# Reading an antibody interface on a response regulator receiver protein

The starting design was an antibody Fv, with heavy (HC) and light (LC) variable domains, set against a response regulator receiver protein from Bacillota.

Target: MTKNIALCGIEEELVSTLEHCGEFRLLRFGDEPERRGDVKLAYFLRDGPPVAFAIVGYPGAKGLTACDYLRTQNRALPILWLCSRREFEPEAKRIGVTFYGTGPPNTEQTIQGILKTIHTRVSEGGTT

Starting design: VH: EVQLVESGGGLIQPGGSLRLSCAASGLTVSNNVMSWVRQAPGKGLEWVSVIFSGGNTYYADSVKGRFTISRDNSKNTLYLQMNSLRAEDTAVYYCARQSFVGFSWGQGTLVTVSS VL: DIQMTQSPSSLSASVGDRVTITCQASQDIENALNWYQQKPGKAPKLLIYDADKLETGVPSRFSGSGSGTDFTFTISSLQPEDIATYYCQQYLTISQTFGQGTRLEIK

Folding the sequences together gives this model.
Amino acid sequence: MTKNIALCGIEEELVSTLEHCGEFRLLRFGDEPERRGDVKLAYFLRDGPPVAFAIVGYPGAKGLTACDYLRTQNRALPILWLCSRREFEPEAKRIGVTFYGTGPPNTEQTIQGILKTIHTRVSEGGTT
Amino acid sequence: EVQLVESGGGLIQPGGSLRLSCAASGLTVSNNVMSWVRQAPGKGLEWVSVIFSGGNTYYADSVKGRFTISRDNSKNTLYLQMNSLRAEDTAVYYCARQSFVGFSWGQGTLVTVSS
Amino acid sequence: DIQMTQSPSSLSASVGDRVTITCQASQDIENALNWYQQKPGKAPKLLIYDADKLETGVPSRFSGSGSGTDFTFTISSLQPEDIATYYCQQYLTISQTFGQGTRLEIK
């Protein structure tokens, strides 16, 4: 009963930390020359196994555009957006994306906050 | 295939108003981040405005308070209402979809503001 | 808004030359920078995204580098078809401002 967590544009250090948690199956969606990770995730959401939670790490307006795109594809998906700029928080809120305004996401405190957010949303959502 | 076709450009006097349209096919305007970008003759590109799929709008400082981006979902069309036009608004106006790493551009429509 | 300043405004170079264009942001924009090529009468074409990533189908003679406030676009060996105007664009903020452009000509 391992829940799938989708990672779009997430740095290796955070991936490694989530892997050490051992509770989740991590699905990585990188930004390849041919296709962006958010586009690949959208295809996976339609055709693949259920995803319980997504984390988006793209900066600035690229990240907002990706989150907006994913929200139009799945209205119920819990999405956490790691963004260093607080001016985007109102837009994230309007599209139902959890804004996490961090510095580098690999600090101990930041990582624990991300894990707590994942556990809260996955246990509450039970998304279907 | 995505197509964006701008229309509504023309010659207008300073202080006038003009409404640009962008008819979209191959995409749904309300499900995409849509933008206007302009280019004065012989000059560079200038971002003008964006509307997000949730309906929020943002504007460049140079047009804030004078231009309004909007859409009509039943016609799958993006609009730019331009009021209080100035000579410096003379440009080719591009409709654009912001769907991955950059913009997918229309062909542009020319707006000339001159007496 | 974040101001984007390109240098130079124009340049002339010979076929085979290495060409360098710089772009400076008024604030730290991380790696949120694109480079576009525009030929007369055409819409801009994306060449480089995320400061240093080559768009699909773009020749490998094009490259980008930098982060923070200072960015560089390079053509390693100039070709005749590279005559165009080149623009940087920041996309860290909603406003997504462009540089003024650099017009490139062949001697």

Numbering runs sequentially along each chain, and residues without an HC or LC label belong to the target. CDR-H1 and CDR-H2 lay against helical residues, including T65, D68 and E91, while CDR-H3 reached the loop residue R36. The LC met A61, K62, R85 and F88, largely through CDR-L3.

All structures and outcomes here were computed, not measured.

## 1. LC N31L and Y91D

LC N31, in CDR-L1, had grazed P59. LC Y91, in CDR-L3, had packed against K62 and shared a backbone hydrogen bond with A61. The calculation favored this variant, which became the working design.

LC L31 made no steady contact, while LC D91 formed a salt bridge with K62. Pairing a carboxylate with that lysine probably helped, although neither replacement was tried alone.

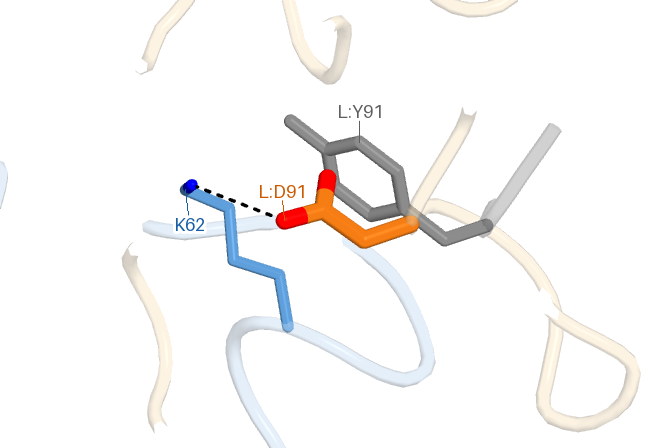
LC Y91D beside target K62, with the old side chain gray, the new one orange and the target blue. Each close-up shows one of several predicted models, with close polar atoms joined by dashes; only those that persist from model to model count as bonds in the text.

## 2. LC L92I

In CDR-L3, LC L92 had rested on P59 and R85, its backbone bonded to that of A61. The replacement was favored by the calculation and carried forward.

Isoleucine kept the A61 bond and R85 packing, and HC S53 gained contact with Y69. Other packing was lost, however, so the contacts offer no clear explanation.

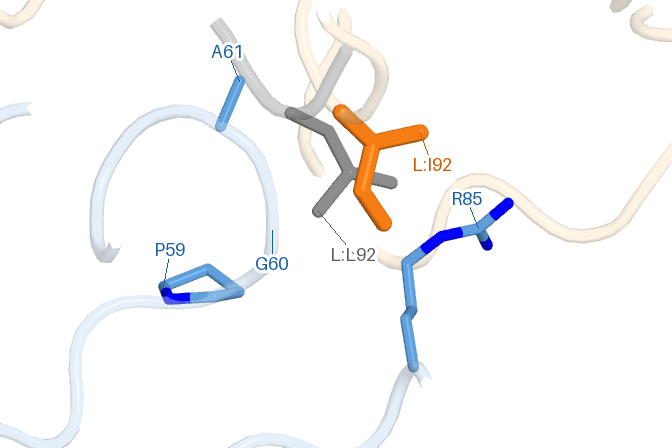
LC L92I with target P59, G60, A61 and R85.

## 3. HC S53N and LC I94Y

HC S53, in CDR-H2, had touched Y69 and bonded to D68 through its backbone. LC I94, in CDR-L3, had packed against L64 and F88. The calculation strongly disfavored the pair, leaving the working design unchanged.

Asparagine retained the D68 bond but lost Y69, and tyrosine retained F88 but lost L64. Either larger side chain may have fitted poorly against the helices.

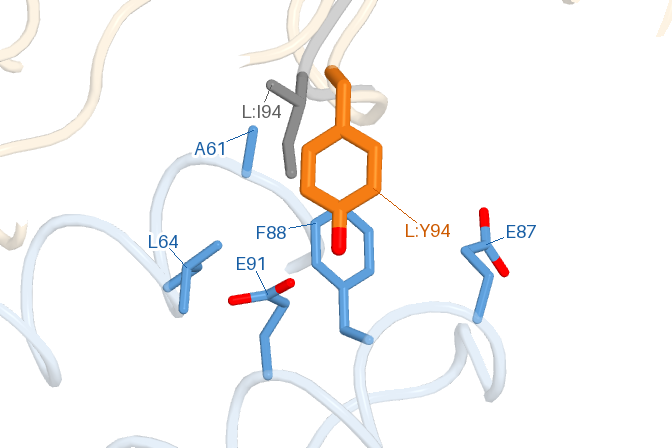
LC I94Y with target A61, L64, E87, F88 and E91.

## 4. LC D28G, I92L, T93I and I94S

LC D28, in CDR-L1, had made a backbone hydrogen bond to R85. LC I92 had engaged A61 and R85, LC T93 had made only glancing contacts, and LC I94 had covered L64 and F88. This variant was heavily disfavored and set aside.

Glycine lost the R85 bond, and serine merely brushed F88. LC I93 packed against R85 and E87, but giving up the hydrophobic contact at position 94 may have cost more. The set also reversed the earlier favored replacement at 92.

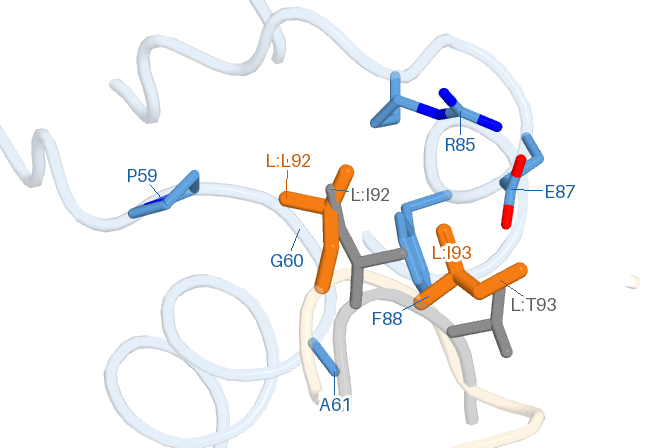
LC I92L and T93I with target P59, A61, R85, E87 and F88.

## 5. HC F52Q and LC T56M

HC F52, in CDR-H2, had lain against L64 and T65, while LC T56, in CDR-L2, had no steady partner. The calculation disfavored the variant, and it was dropped.

The pose shifted, with glutamine keeping only L64 and methionine reaching E34. A flexible amide may cover this helical surface less well than an aromatic ring.

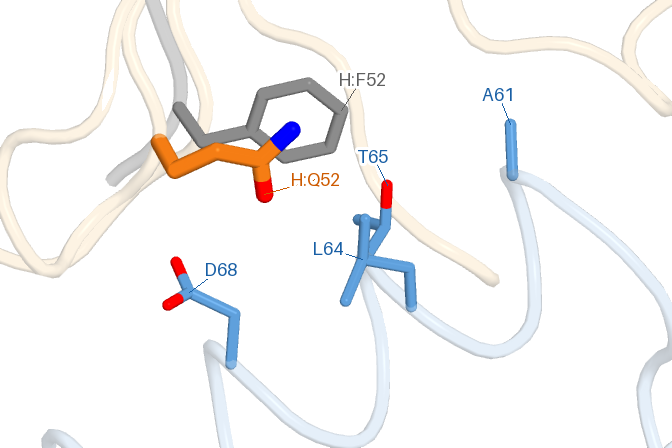
HC F52Q with target A61, L64, T65 and D68.

## 6. HC F52V and F100E, LC D50S and I94W

HC F52 had packed on L64 and T65, and HC F100, in CDR-H3, on R36, Y58, K62 and T65. LC D50, in CDR-L2, had formed a salt bridge with K62, and LC I94 had touched L64 and F88. The combination was disfavored and was not kept.

In a shifted pose, valine moved to E91 and tryptophan contacted A61, L64 and F88. HC E100 paired with R36 but abandoned the ring's other partners, while serine lost the K62 bridge. The new charge pair probably could not offset those losses.

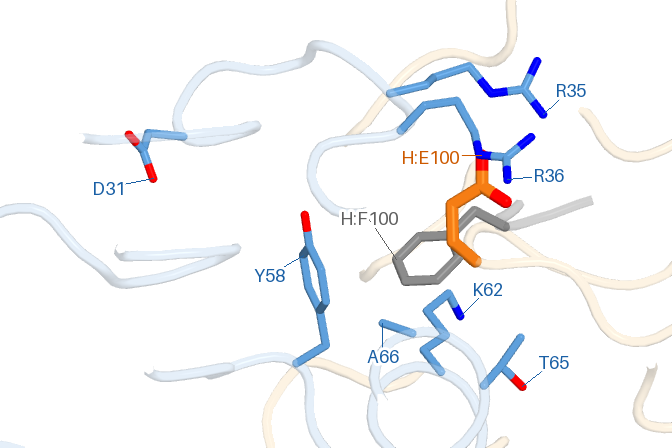
HC F100E with target R35, R36, Y58, K62 and T65.

## 7. HC G54N, F100W and V101E, LC E55D

HC G54, in CDR-H2, had bonded to D68 through its backbone, and HC F100 had packed on R36, Y58, K62 and T65. Neither HC V101, in CDR-H3, nor LC E55, in CDR-L2, had held a steady contact. Favored by the calculation, this variant became the working design with all four replacements.

The pose shifted. HC W100 spread across D38, L41, Y58, K62, T65, A66 and Y69. HC E101 and LC D55 both formed salt bridges with R36, and HC E101 also bonded to the backbone of G37 and D38, despite lying near the negative charge of D38. HC N54 barely reached the target. Broader aromatic packing and charge pairing plausibly both contributed, though this variant could not separate them.

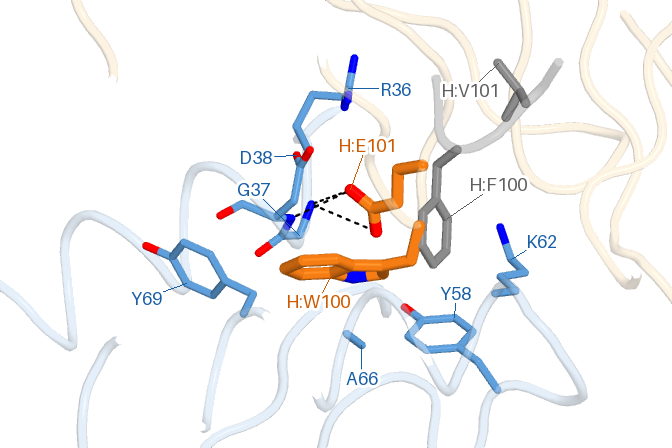
HC F100W and V101E with target R36, G37, D38, Y58, K62, A66 and Y69.

## 8. LC D55S

LC D55 had formed a salt bridge with R36. Its replacement was strongly disfavored by the calculation, so aspartate stayed.

Serine made no steady contact, and the bridge between HC R97 and D38 also disappeared. This single change suggests that the carboxylate was an important anchor.

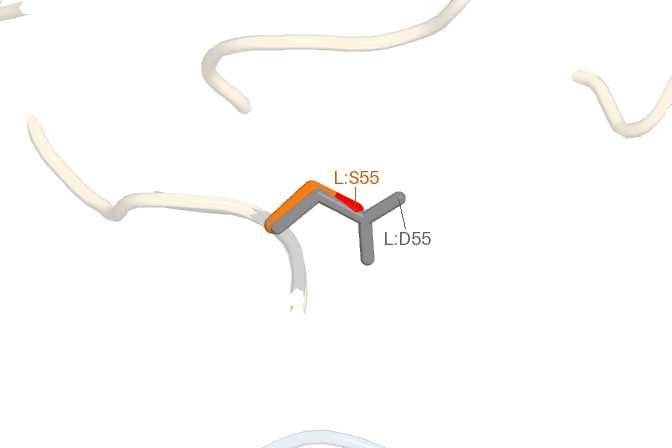
LC D55S, with the old binder laid onto the new pose and no target residue close enough to draw.

## 9. LC D55G

The same partner of R36, LC D55, was next replaced with glycine. The calculation disfavored this by a wide margin, and the working design stood.

Glycine only skimmed P33, and HC W100 lost T65 and Y69. Both neutral replacements thus pointed to the value of the salt bridge. Charge alone seemed insufficient, since the original glutamate had made no steady contact in the earlier pose.

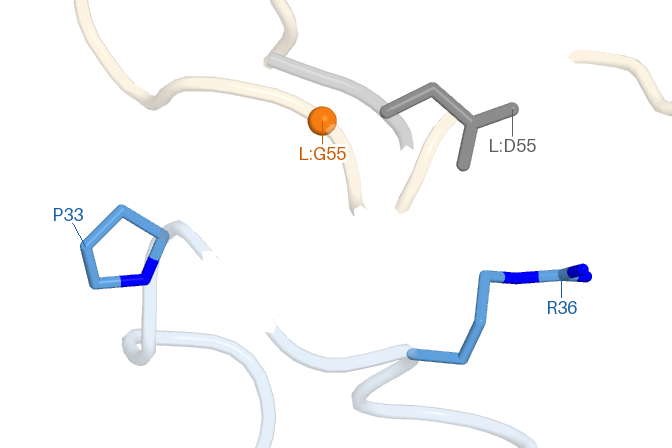
LC D55G with target P33 and R36.

## 10. HC N31V

HC N31, in CDR-H1, had packed against T72 and bonded to it through its backbone. The variant was disfavored and discarded.

Valine preserved the packing but not the bond, and LC Y49 lost its bond to R35. A branched side chain may have shifted the loop's backbone.

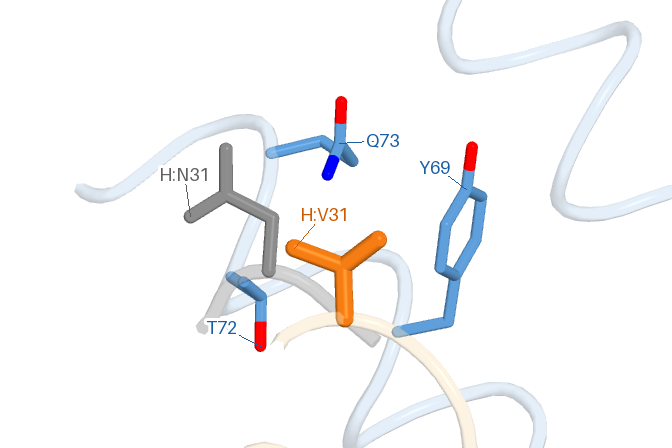
HC N31V with target Y69, T72 and Q73.

## 11. HC Y58Q and LC I92R

HC Y58, in CDR-H2, had hydrogen-bonded to E91, while LC I92 had packed on P59 and R85 and bonded to A61. The calculation strongly disfavored these replacements, and neither was retained.

No reliable pose emerged, so new contacts could not be assigned. Repulsion between arginine and R85, or loss of the E91 bond, are possibilities only.

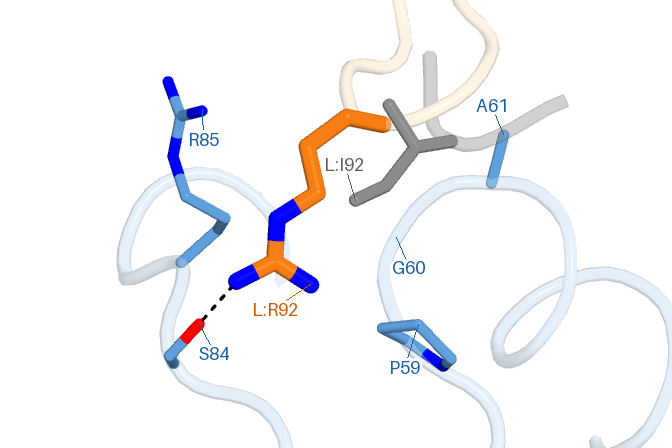
LC I92R with target P59, G60, A61, S84 and R85.

## 12. LC Y49L

The framework residue LC Y49 had packed against R36 and hydrogen-bonded to the backbone of R35. Leucine was disfavored by the calculation, so tyrosine remained.

Lacking a hydroxyl, leucine simply rested on R35, and HC E101 lost its salt bridge to R36. The ring may have held that arginine in place for its acidic partners.

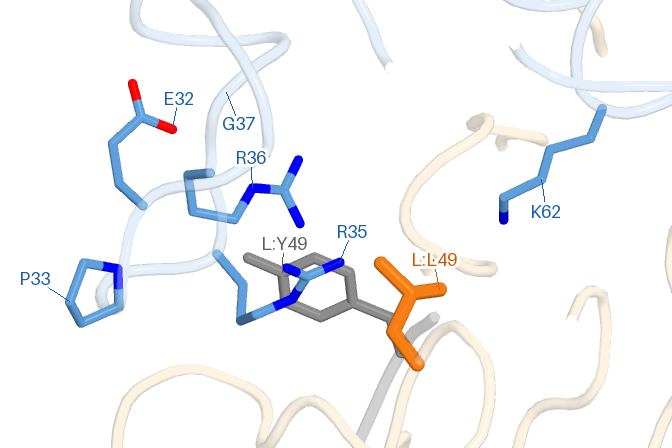
LC Y49L with target P33, R35, R36 and K62.

## 13. HC R97P

At the base of CDR-H3, HC R97 had formed a salt bridge with D38. The calculation disfavored the variant, which was not adopted.

Proline found no steady partner, the pose shifted, and HC Q98 lost its bond to T65. Both the missing charge and proline's constrained backbone could have contributed.

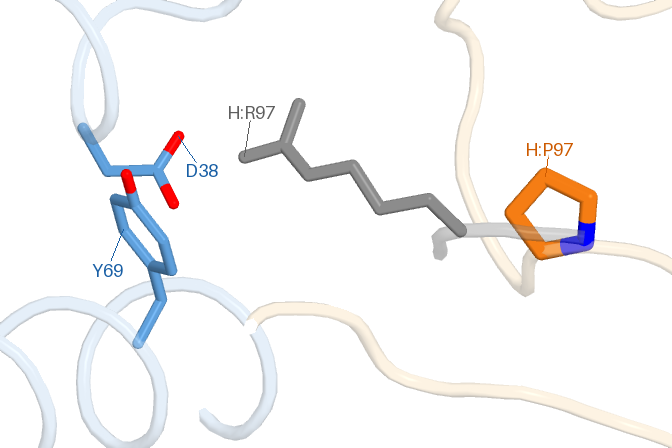
HC R97P with target D38 and Y69.

## 14. HC N54V, LC D91S, I92F and T93I

HC N54 and LC T93 had touched the target only lightly. LC D91 had held K62 through a salt bridge, packing and a backbone bond, and LC I92 had engaged P59, A61 and R85. This set was heavily disfavored and left the working design unchanged.

HC V54 gained a backbone bond to D68, LC F92 kept A61 and R85, and LC I93 remained peripheral. Serine nearly let go of K62, a likely cost, although no replacement was isolated.

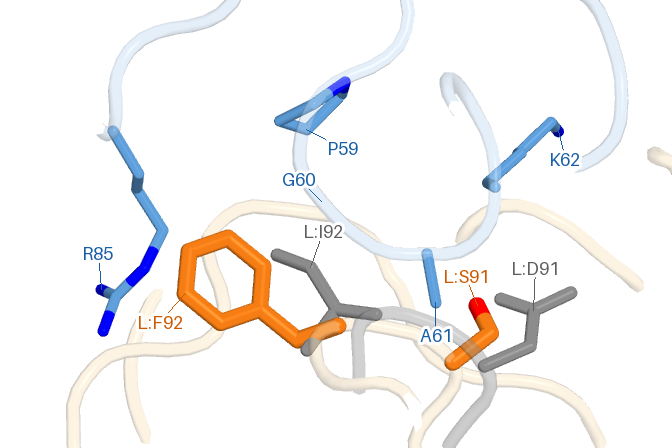
LC I92F and D91S with target P59, A61, K62 and R85.

## What the predictions favor against this target

The best design was variant 7, which the calculation strongly favored over the start and modelled with a confident interface. It carried HC G54N, F100W and V101E, and LC N31L, E55D, Y91D and L92I.

Final design: VH: EVQLVESGGGLIQPGGSLRLSCAASGLTVSNNVMSWVRQAPGKGLEWVSVIFSNGNTYYADSVKGRFTISRDNSKNTLYLQMNSLRAEDTAVYYCARQSWEGFSWGQGTLVTVSS VL: DIQMTQSPSSLSASVGDRVTITCQASQDIELALNWYQQKPGKAPKLLIYDADKLDTGVPSRFSGSGSGTDFTFTISSLQPEDIATYYCQQDITISQTFGQGTRLEIK

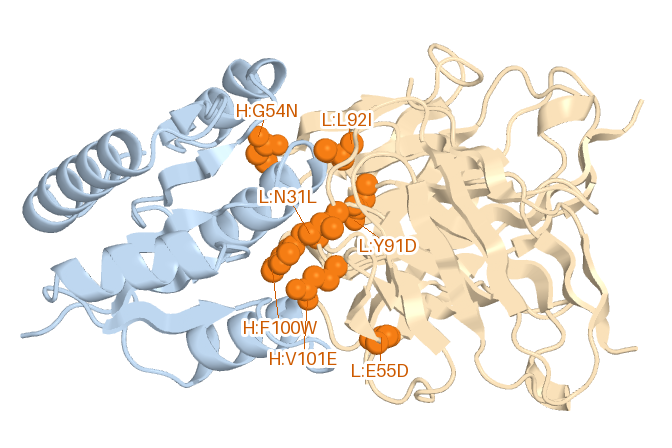
The whole final complex, with the target pale blue, the binder pale orange and side chains that differ from the start as orange spheres.

The predictions favor complementary charges: acids at LC 55 and HC 101 for R36, acids at LC 50 and 91 for K62, and arginine at HC 97 for D38. Single replacements support LC D55 most clearly, along with HC R97, HC N31 against T72, and LC Y49 beside R35 and R36.

They also favor a large aromatic at HC 100, isoleucine at LC 92 beside R85, and retaining HC F52 against L64, LC I94 against F88, and HC S53 and Y58 as hydrogen-bond partners for D68 and E91. Except for LC I92, that evidence came from grouped replacements and is less certain.

The predictions argue against neutralizing the charged partners, trading hydrophobic packing for polar side chains, or assuming that one new contact will pay for disturbing established ones.